# Fitting a helical minibinder to the charged face of RecX

This site on the regulatory protein RecX from Marinilabiliales poses a problem of mixed chemistry. Its helices display aromatic and aliphatic side chains among arginines, lysines and glutamates, so a binder has to cover nonpolar surface while leaving each charge with water or a partner.

The target sequence: MNPILNYKDALNKAAALCSKSEKCSGDIRKKLLDWGLSPEDANKAIAWLQEEKFLDDERFAGFFARDKFRFNGWGRIKIRYTLRQKDVASSIIDKAVAAIDENDYRRFLKELIQAKAGKTKAESTYEKKAKLVRYAQGRGFEPELIFNAVDDVLAGEE

The starting minibinder, 89 residues long: MAEKAIESLKKIASKLGLLSPENIKTIENLMKMVKKIKGMSLKKKEKIIEAKIKEFDKEGQKAEKKDPKLALFKYLAVQFLFKIFAHAQ

Predicted structure:
Amino acid sequence: MNPILNYKDALNKAAALCSKSEKCSGDIRKKLLDWGLSPEDANKAIAWLQEEKFLDDERFAGFFARDKFRFNGWGRIKIRYTLRQKDVASSIIDKAVAAIDENDYRRFLKELIQAKAGKTKAESTYEKKAKLVRYAQGRGFEPELIFNAVDDVLAGEE
Amino acid sequence: MAEKAIESLKKIASKLGLLSPENIKTIENLMKMVKKIKGMSLKKKEKIIEAKIKEFDKEGQKAEKKDPKLALFKYLAVQFLFKIFAHAQ
Repeated sequence: MNPILNYKDALNKAAALCSKSEKCSGDIRKKLLDWGLSPEDANKAIAWLQEEKFLDDERFAGFFARDKFRFNGWGRIKIRYTLRQKDVASSIIDKAVAAIDENDYRRFLKELIQAKAGKTKAESTYEKKAKLVRYAQGRGFEPELIFNAVDDVLAGEE
Repeated sequence: MAEKAIESLKKIASKLGLLSPENIKTIENLMKMVKKIKGMSLKKKEKIIEAKIKEFDKEGQKAEKKDPKLALFKYLAVQFLFKIFAHAQ
């Protein structure tokens, strides 16, 4: 059961949430509506929060992409999909995922697959490859990078 | 864009030795699907693509032991479907 808030209390609560950590406007808009604000008042609150620098989708997306890659091991496809579901603009998403260092990204993927390969049992090389590919795709990495990394890891096990 | 992804799937599957007659037919059916849904709303496209992803992931899991090349092809196809889904506007 969500509390129903007047405009002033909803705005103050939203600002407090933004002060604790980066938020995107789509998520805050959803909270404002859930707290009982009209669409018009939610738009007004969002505009104020943006003007006062409490909200910035570009800032949010940059932190989100870095955080999800560095600490959750997400690939760019999963990061992009999740940001799109949060209504972040495509150009902002492109910039955010592009900021991930390509060498760090490829190194992380290879290390992720190496660790999984050590724990993966299979009766054939192709079965093992299929299992590793599925594991990495669940993390949202790009197809060609996954296949190259799996091939590299399995070649090193011979 | 979606068509280009299916063409890329075919090229990569060929390079990896995964093009059986069955897998070529699957690629042809995927191409028909992406052309058919082209005029649909974004939500409807996403629902159809998500269903195909789940179908192929399940088929891949079932095939891992007895036909791992089929499993690998299905997972490759899932990856390209995810790519289409992730870049949709």

The binder lays helix 4 across the site, from the target's Tyr126 to its Tyr81. Helix 3 adds salt bridges, and helix 1 reaches the target's Glu144 and Phe147. All structures and changes in binding described here come from computational prediction, without laboratory measurement.

## 1. P68H and L72Q

With P68H and L72Q, the modelled interface deteriorates sharply from the start. The binder's Pro68 rests against target Tyr126 and Glu127, while its Leu72 sits among Tyr126, Lys129, Ala130, Val133 and Phe147. The candidate cannot be placed reliably. Burying a polar amide in the leucine's place is a plausible cost, though the histidine may contribute. The start remains the running best.

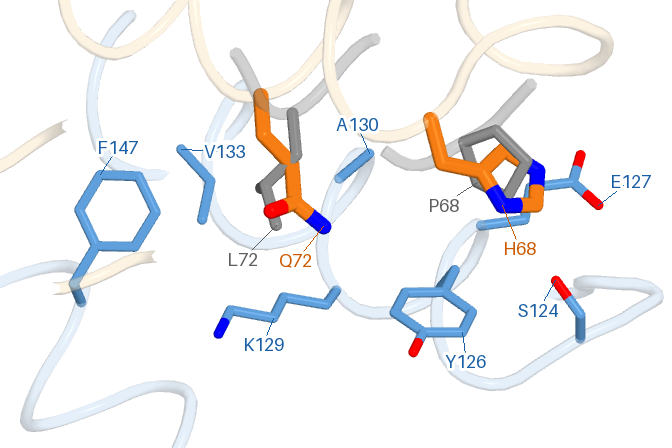
L72Q and P68H near Tyr126, Glu127 and Val133, with old side chains gray, new ones orange and target residues blue. These views use one predicted model apiece and draw its polar contacts as dashes; only those that persist from model to model count as bonds in the text.

## 2. F82Y

F82Y is predicted to be tolerated, with no real gain. On helix 4, the binder's Phe82 only grazes target Ile77, whereas tyrosine settles against both Ile77 and Tyr81. The added contact brings no advantage, and the mutation is not kept.

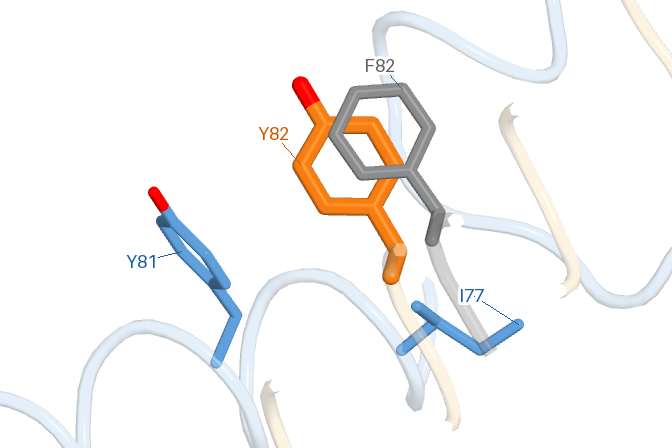
F82Y beside target Ile77 and Tyr81.

## 3. F80Q and H87N

The candidate carrying F80Q and H87N comes out level with the running best. The binder's Phe80 lies against target Pro143, and its His87 packs and hydrogen-bonds with target Arg80. Both replacements on helix 4 keep only glancing contact, suggesting that neither original interaction is essential in this background. Neither mutation is retained.

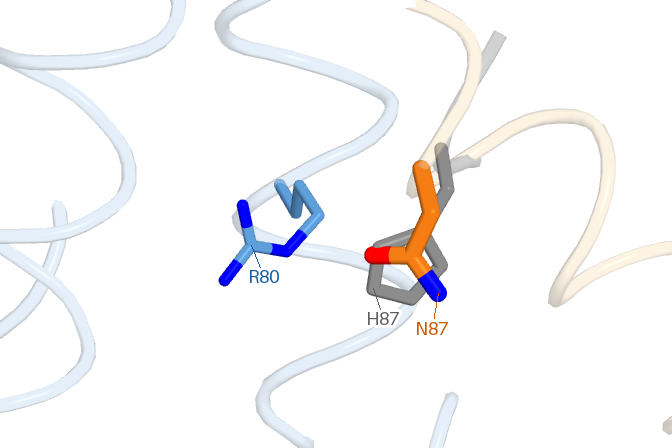
H87N next to target Arg80.

## 4. L76F and A86D

Together, L76F and A86D leave the prediction about where it was. Phenylalanine extends the binder's contact at position 76 from target Phe147 to Val133 and Pro143. Further along helix 4, aspartate replaces a loosely engaged alanine and forms a salt bridge with target Arg80. Meanwhile, the binder's Leu72 and His87 lose their packing against Phe147 and Arg80, respectively, so gains and losses may cancel. The start stands.

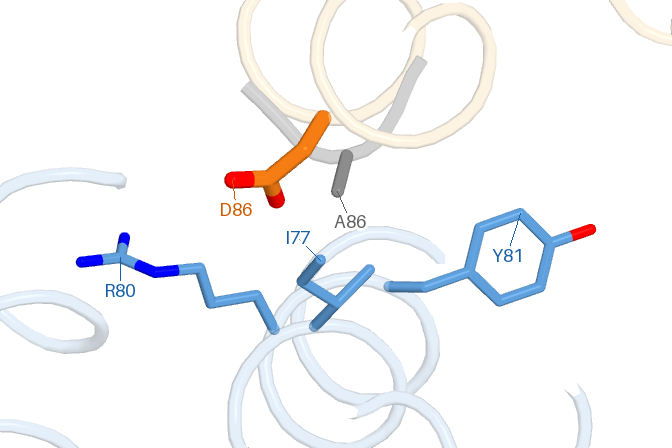
A86D among target Ile77, Arg80 and Tyr81.

## 5. E50Y and E64Y

E50Y and E64Y, both on helix 3, put the candidate behind in the prediction. The binder's Glu50 originally brushes target Tyr81, and its Glu64 leans on target Lys131. No dependable pose emerges with the tyrosines. Losing an acid beside that lysine could matter, but this pair alone cannot assign the cause, and it is set aside.

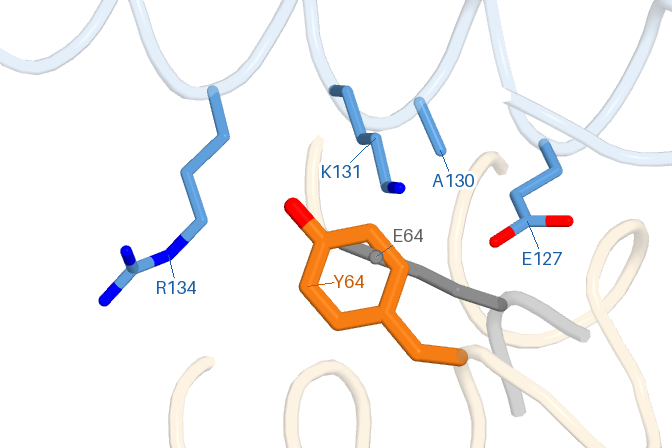
E64Y with target Glu127, Lys131 and Arg134.

## 6. A86V

A86V makes no appreciable difference to the modelled interface. The binder's Ala86 sits loosely among target Ile77, Arg80, Tyr81 and Arg84. Valine reaches Tyr81, and a backbone hydrogen bond to Arg84 appears. There seems to be room for a small branched side chain, but alanine stays.

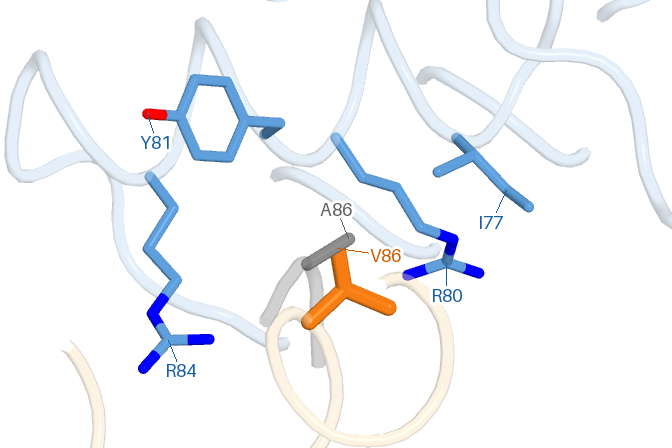
A86V surrounded by target Ile77, Arg80, Tyr81 and Arg84.

## 7. E50Y and F85L

When E50Y is combined with F85L, the modelled interface improves greatly. Near the end of helix 4, the binder's Leu85 does what phenylalanine did, lying against target Tyr81 with a backbone hydrogen bond to Arg84. The binder's Tyr50 finds no lasting partner on the target, while its Ala86 now meets Tyr81.

A smaller residue at 85 might let the helix seat better, but these modest contact changes do not explain so large a gain, and neither mutation is tested alone. Both enter the new running best. Since Tyr50 is acceptable here, suspicion for the setback in candidate 5 shifts toward E64Y.

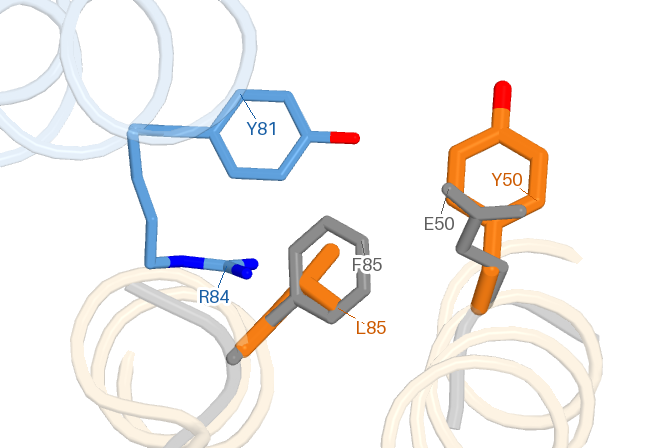
F85L and E50Y with target Tyr81 and Arg84.

## 8. E64K and Y75D

E64K with Y75D is predicted to be severely damaging. The binder's Tyr75, in the middle of helix 4, covers target Ala130 and Arg134, a surface that a short aspartate would struggle to shield. Lysine at 64 would relieve the like-charge pairing with target Glu127 but could create another with Lys131. Without a trustworthy pose, either explanation remains open. Both mutations are dropped.

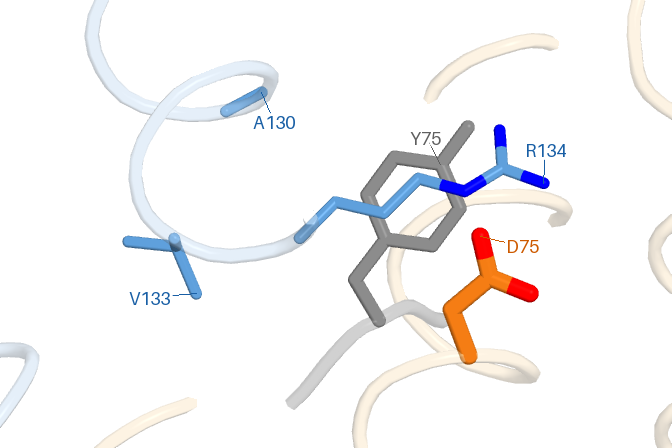
Y75D facing target Ala130, Val133 and Arg134.

## 9. D57E and H87A

D57E and H87A leave the candidate far behind in the prediction. The binder loses the salt bridge from Asp57 on helix 3 to target Arg134, along with the hydrogen bond and packing from His87 to target Arg80. Neither replacement engages the target steadily.

Other contacts shift too: the binder's Glu64 takes up Arg134 and its Tyr50 meets target Tyr81, while its Ile12, Phe80 and Phe82 lose packing. Because asparagine was tolerated at 87, the longer acid at 57 is a reasonable suspect, although alanine removes more than asparagine does. The running best is unchanged.

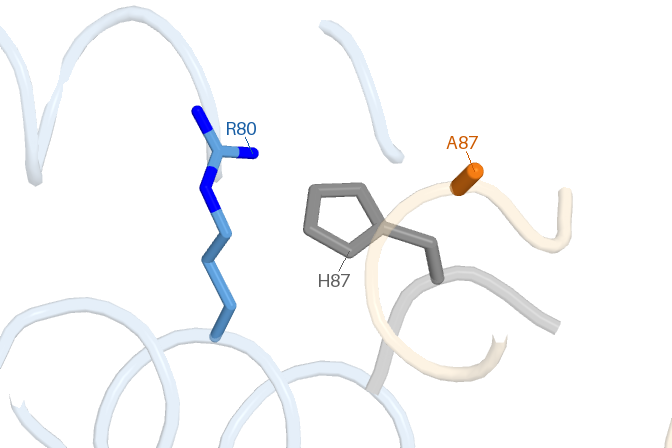
H87A beside target Arg80.

## 10. P68W and L85E

The pair P68W and L85E is expected to reduce affinity substantially. These mutations alter opposite ends of helix 4, and the resulting pose is uncertain. Tryptophan puts a bulky ring where proline fits against target Tyr126 and Glu127, and glutamate puts a charge where leucine covers target Tyr81. Either could disrupt packing, and neither is carried forward.

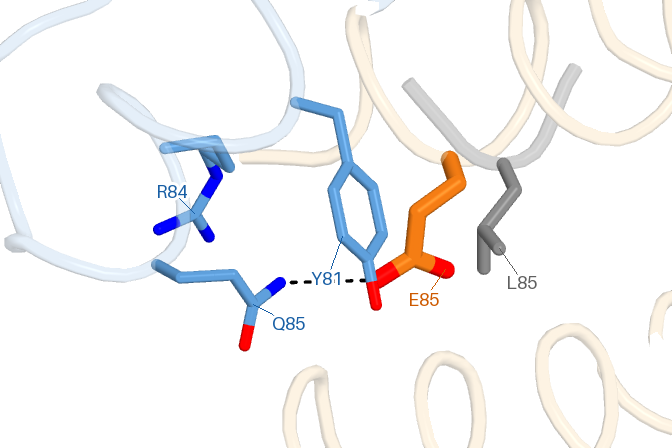
L85E near target Tyr81, Arg84 and Gln85.

## 11. F80H and A88L

With F80H and A88L, the candidate comes out ahead in the prediction. The binder's His80 keeps the contact with target Pro143 but gives up phenylalanine's packing against Glu144. In the binder's tail, Leu88 makes a backbone hydrogen bond to target Arg84, which alanine scarcely reaches in the running best. The binder's Lys15 also gains contact with target Phe147.

A more polar ring may suit the neighborhood of Glu144, or leucine may help position the tail backbone. Their contributions cannot be separated, and both join the running best.

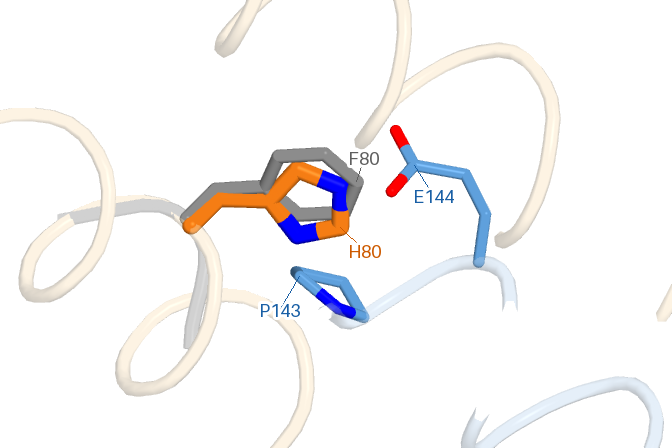
F80H alongside target Pro143 and Glu144.

## 12. Q79A

Q79A is predicted to be advantageous. On helix 4, the binder's Gln79 hydrogen-bonds to the backbone of target Val133 and contacts Val133, Gln137 and Pro143. Alanine gives up Val133 but retains the other partners, and the binder's Leu76 now packs against Val133. The small side chain probably lets the helix fit more comfortably, which may outweigh the lost hydrogen bond. This candidate becomes the running best.

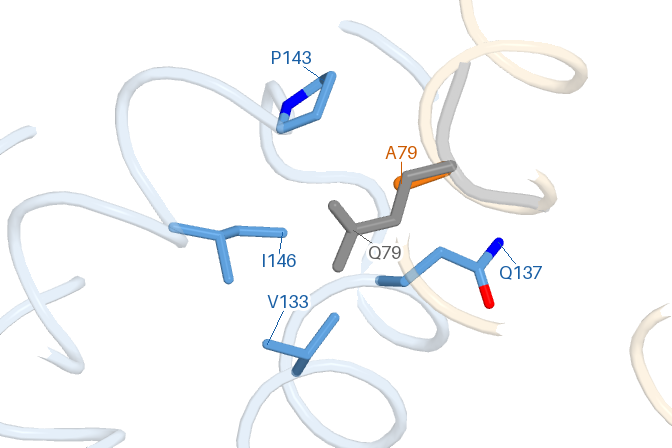
Q79A among target Val133, Gln137 and Pro143.

## 13. L76F

L76F alone is predicted to be neutral. Where the binder's Leu76 touches target Val133, phenylalanine also reaches Pro143 and Phe147. As in candidate 4, the patch accommodates the ring without rewarding it, so leucine is retained.

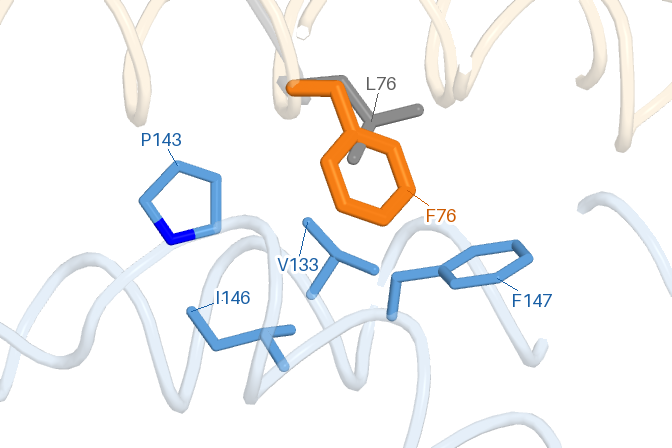
L76F against target Val133, Pro143 and Phe147.

## 14. L72R

After L72R, the candidate ranks about even with the running best. Arginine maintains packing with target Lys129 and Ala130, loses Tyr126 and Val133, and forms a salt bridge with target Asp151. That bridge may offset both the nearby positive charge of Lys129 and the contacts lost by the binder's Leu16, Leu18 and Lys83. Position 72 can thus accept a charge, perhaps because arginine has a long aliphatic stem and a partner for its tip. Leucine stays.

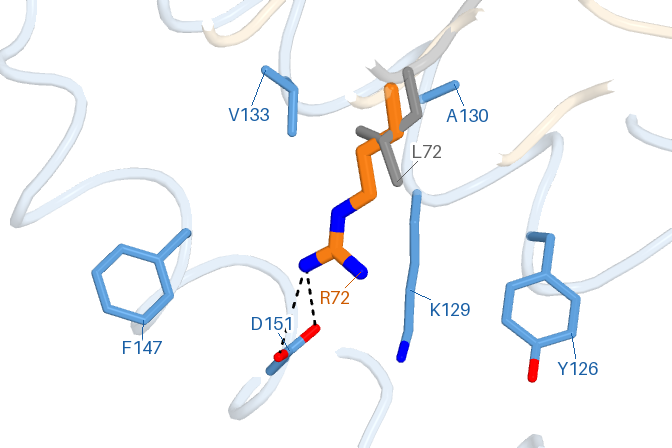
L72R with target Tyr126, Lys129, Ala130 and Asp151.

## 15. P68Y

P68Y is tolerated in the prediction but offers no advantage. Tyrosine preserves proline's packing with target Tyr126 and Glu127 and adds a hydrogen bond to Glu127. Nearby, the binder's Lys65 loses its salt bridge to target Glu123, and its Glu64 disengages from Glu127 and Lys131. The exchange appears even and is not adopted. It does suggest that an aromatic ring at 68 is not in itself enough to explain candidate 10.

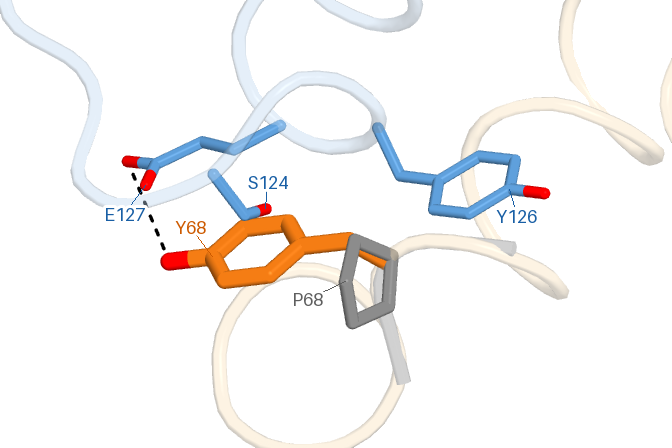
P68Y near target Ser124, Tyr126 and Glu127.

## 16. L16W

Expected affinity is essentially unchanged by L16W. On helix 1, the binder's Leu16 contacts target Phe147 and makes a backbone hydrogen bond to Tyr126. Tryptophan keeps both, spreads over target Lys129, Val133, Val150 and Asp151, and hydrogen-bonds to Asp151. The contacts do not explain why this broader footprint earns nothing, and the running best keeps leucine.

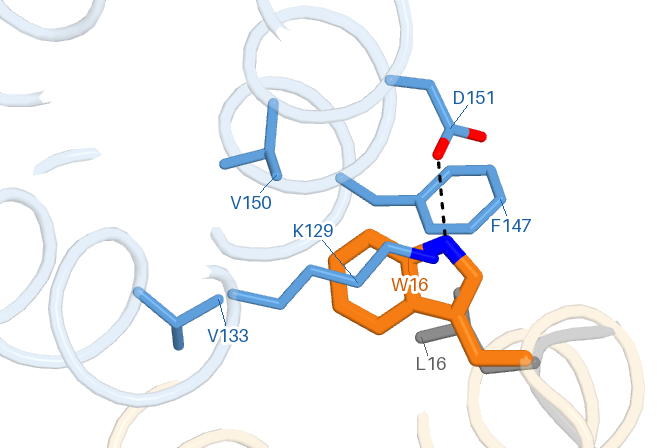
L16W beside target Lys129, Phe147, Val150 and Asp151.

## 17. L72R and A86K

Combining L72R with A86K makes the modelled interface deteriorate drastically, leaving no reliable pose. L72R alone was tolerated in the same background, which points to A86K or to the combination. The binder's Ala86 now nestles against target Ile77, Arg80 and Tyr81, where a long, positive lysine would probably meet crowding and repulsion. That reading fits the earlier tolerance of the shorter valine and aspartate. The pair is discarded.

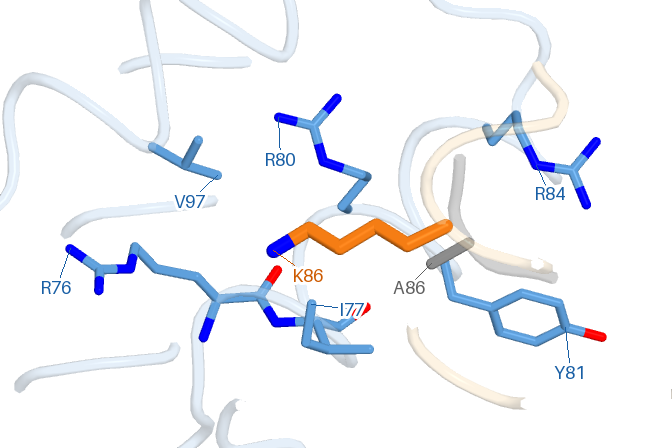
A86K, laid onto the earlier design's pose, among target Ile77, Arg80, Tyr81 and Arg84.

## 18. K15E and L16Y

K15E and L16Y come out level with the running best in the prediction. The binder's Glu15 lies against target Phe147 as lysine did, suggesting that this contact depends little on charge. Its Tyr16 retains leucine's interactions, adds packing with target Lys129 and Asp151, and hydrogen-bonds to Asp151. As with tryptophan, the longer reach brings no evident benefit, and neither mutation is kept.

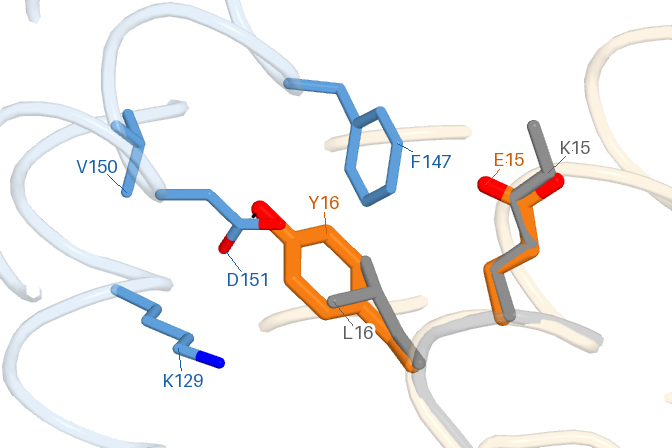
L16Y and K15E with target Lys129, Phe147 and Asp151.

## What the predictions favor against RecX

The best design overall is candidate 12, which carries E50Y, Q79A, F80H, F85L and A88L. It comes out far ahead of the start, with a confidently predicted interface.

Its sequence: MAEKAIESLKKIASKLGLLSPENIKTIENLMKMVKKIKGMSLKKKEKIIYAKIKEFDKEGQKAEKKDPKLALFKYLAVAHLFKILAHLQ

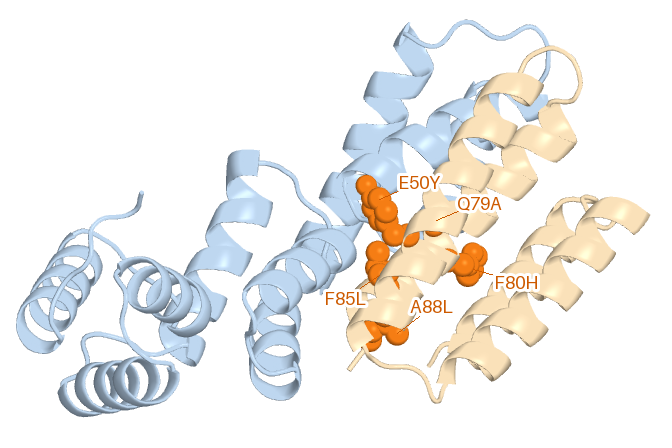
The whole final complex, with the target pale blue, the binder pale orange and side chains that differ from the start as orange spheres.

The predictions favor an interface carried by helix 4, with mostly nonpolar side chains of modest size around an aromatic Tyr75. The binder's Pro68, Leu72, Tyr75 and Leu76 cover the target helix from Tyr126 to Arg134. Alanine at 79, facing target Gln137 and Pro143, is the one improvement traced to a single mutation. The binder's Phe82, Leu85 and Ala86 gather around target Tyr81, and its His80 meets target Pro143. Leu85 is favored in company with Tyr50, and His80 in company with Leu88.

Around this core, the preferred model pairs the binder's Glu46, Asp57, Lys65 and Lys83 with target Arg84, Arg134, Glu123 and Glu144, respectively. Its His87 hydrogen-bonds to target Arg80, and helix 1 covers target Phe147.

The predictions argue against glutamine at binder position 72, acids at 75 or 85, lysine at 86, and disturbing Asp57 or Glu64, although each warning rests on paired mutations. Larger aromatics at 16 and 76, or tyrosine at 68 and 82, add contacts without predicted benefit. Close fit and well-placed charges appear to count for more on this surface than added bulk.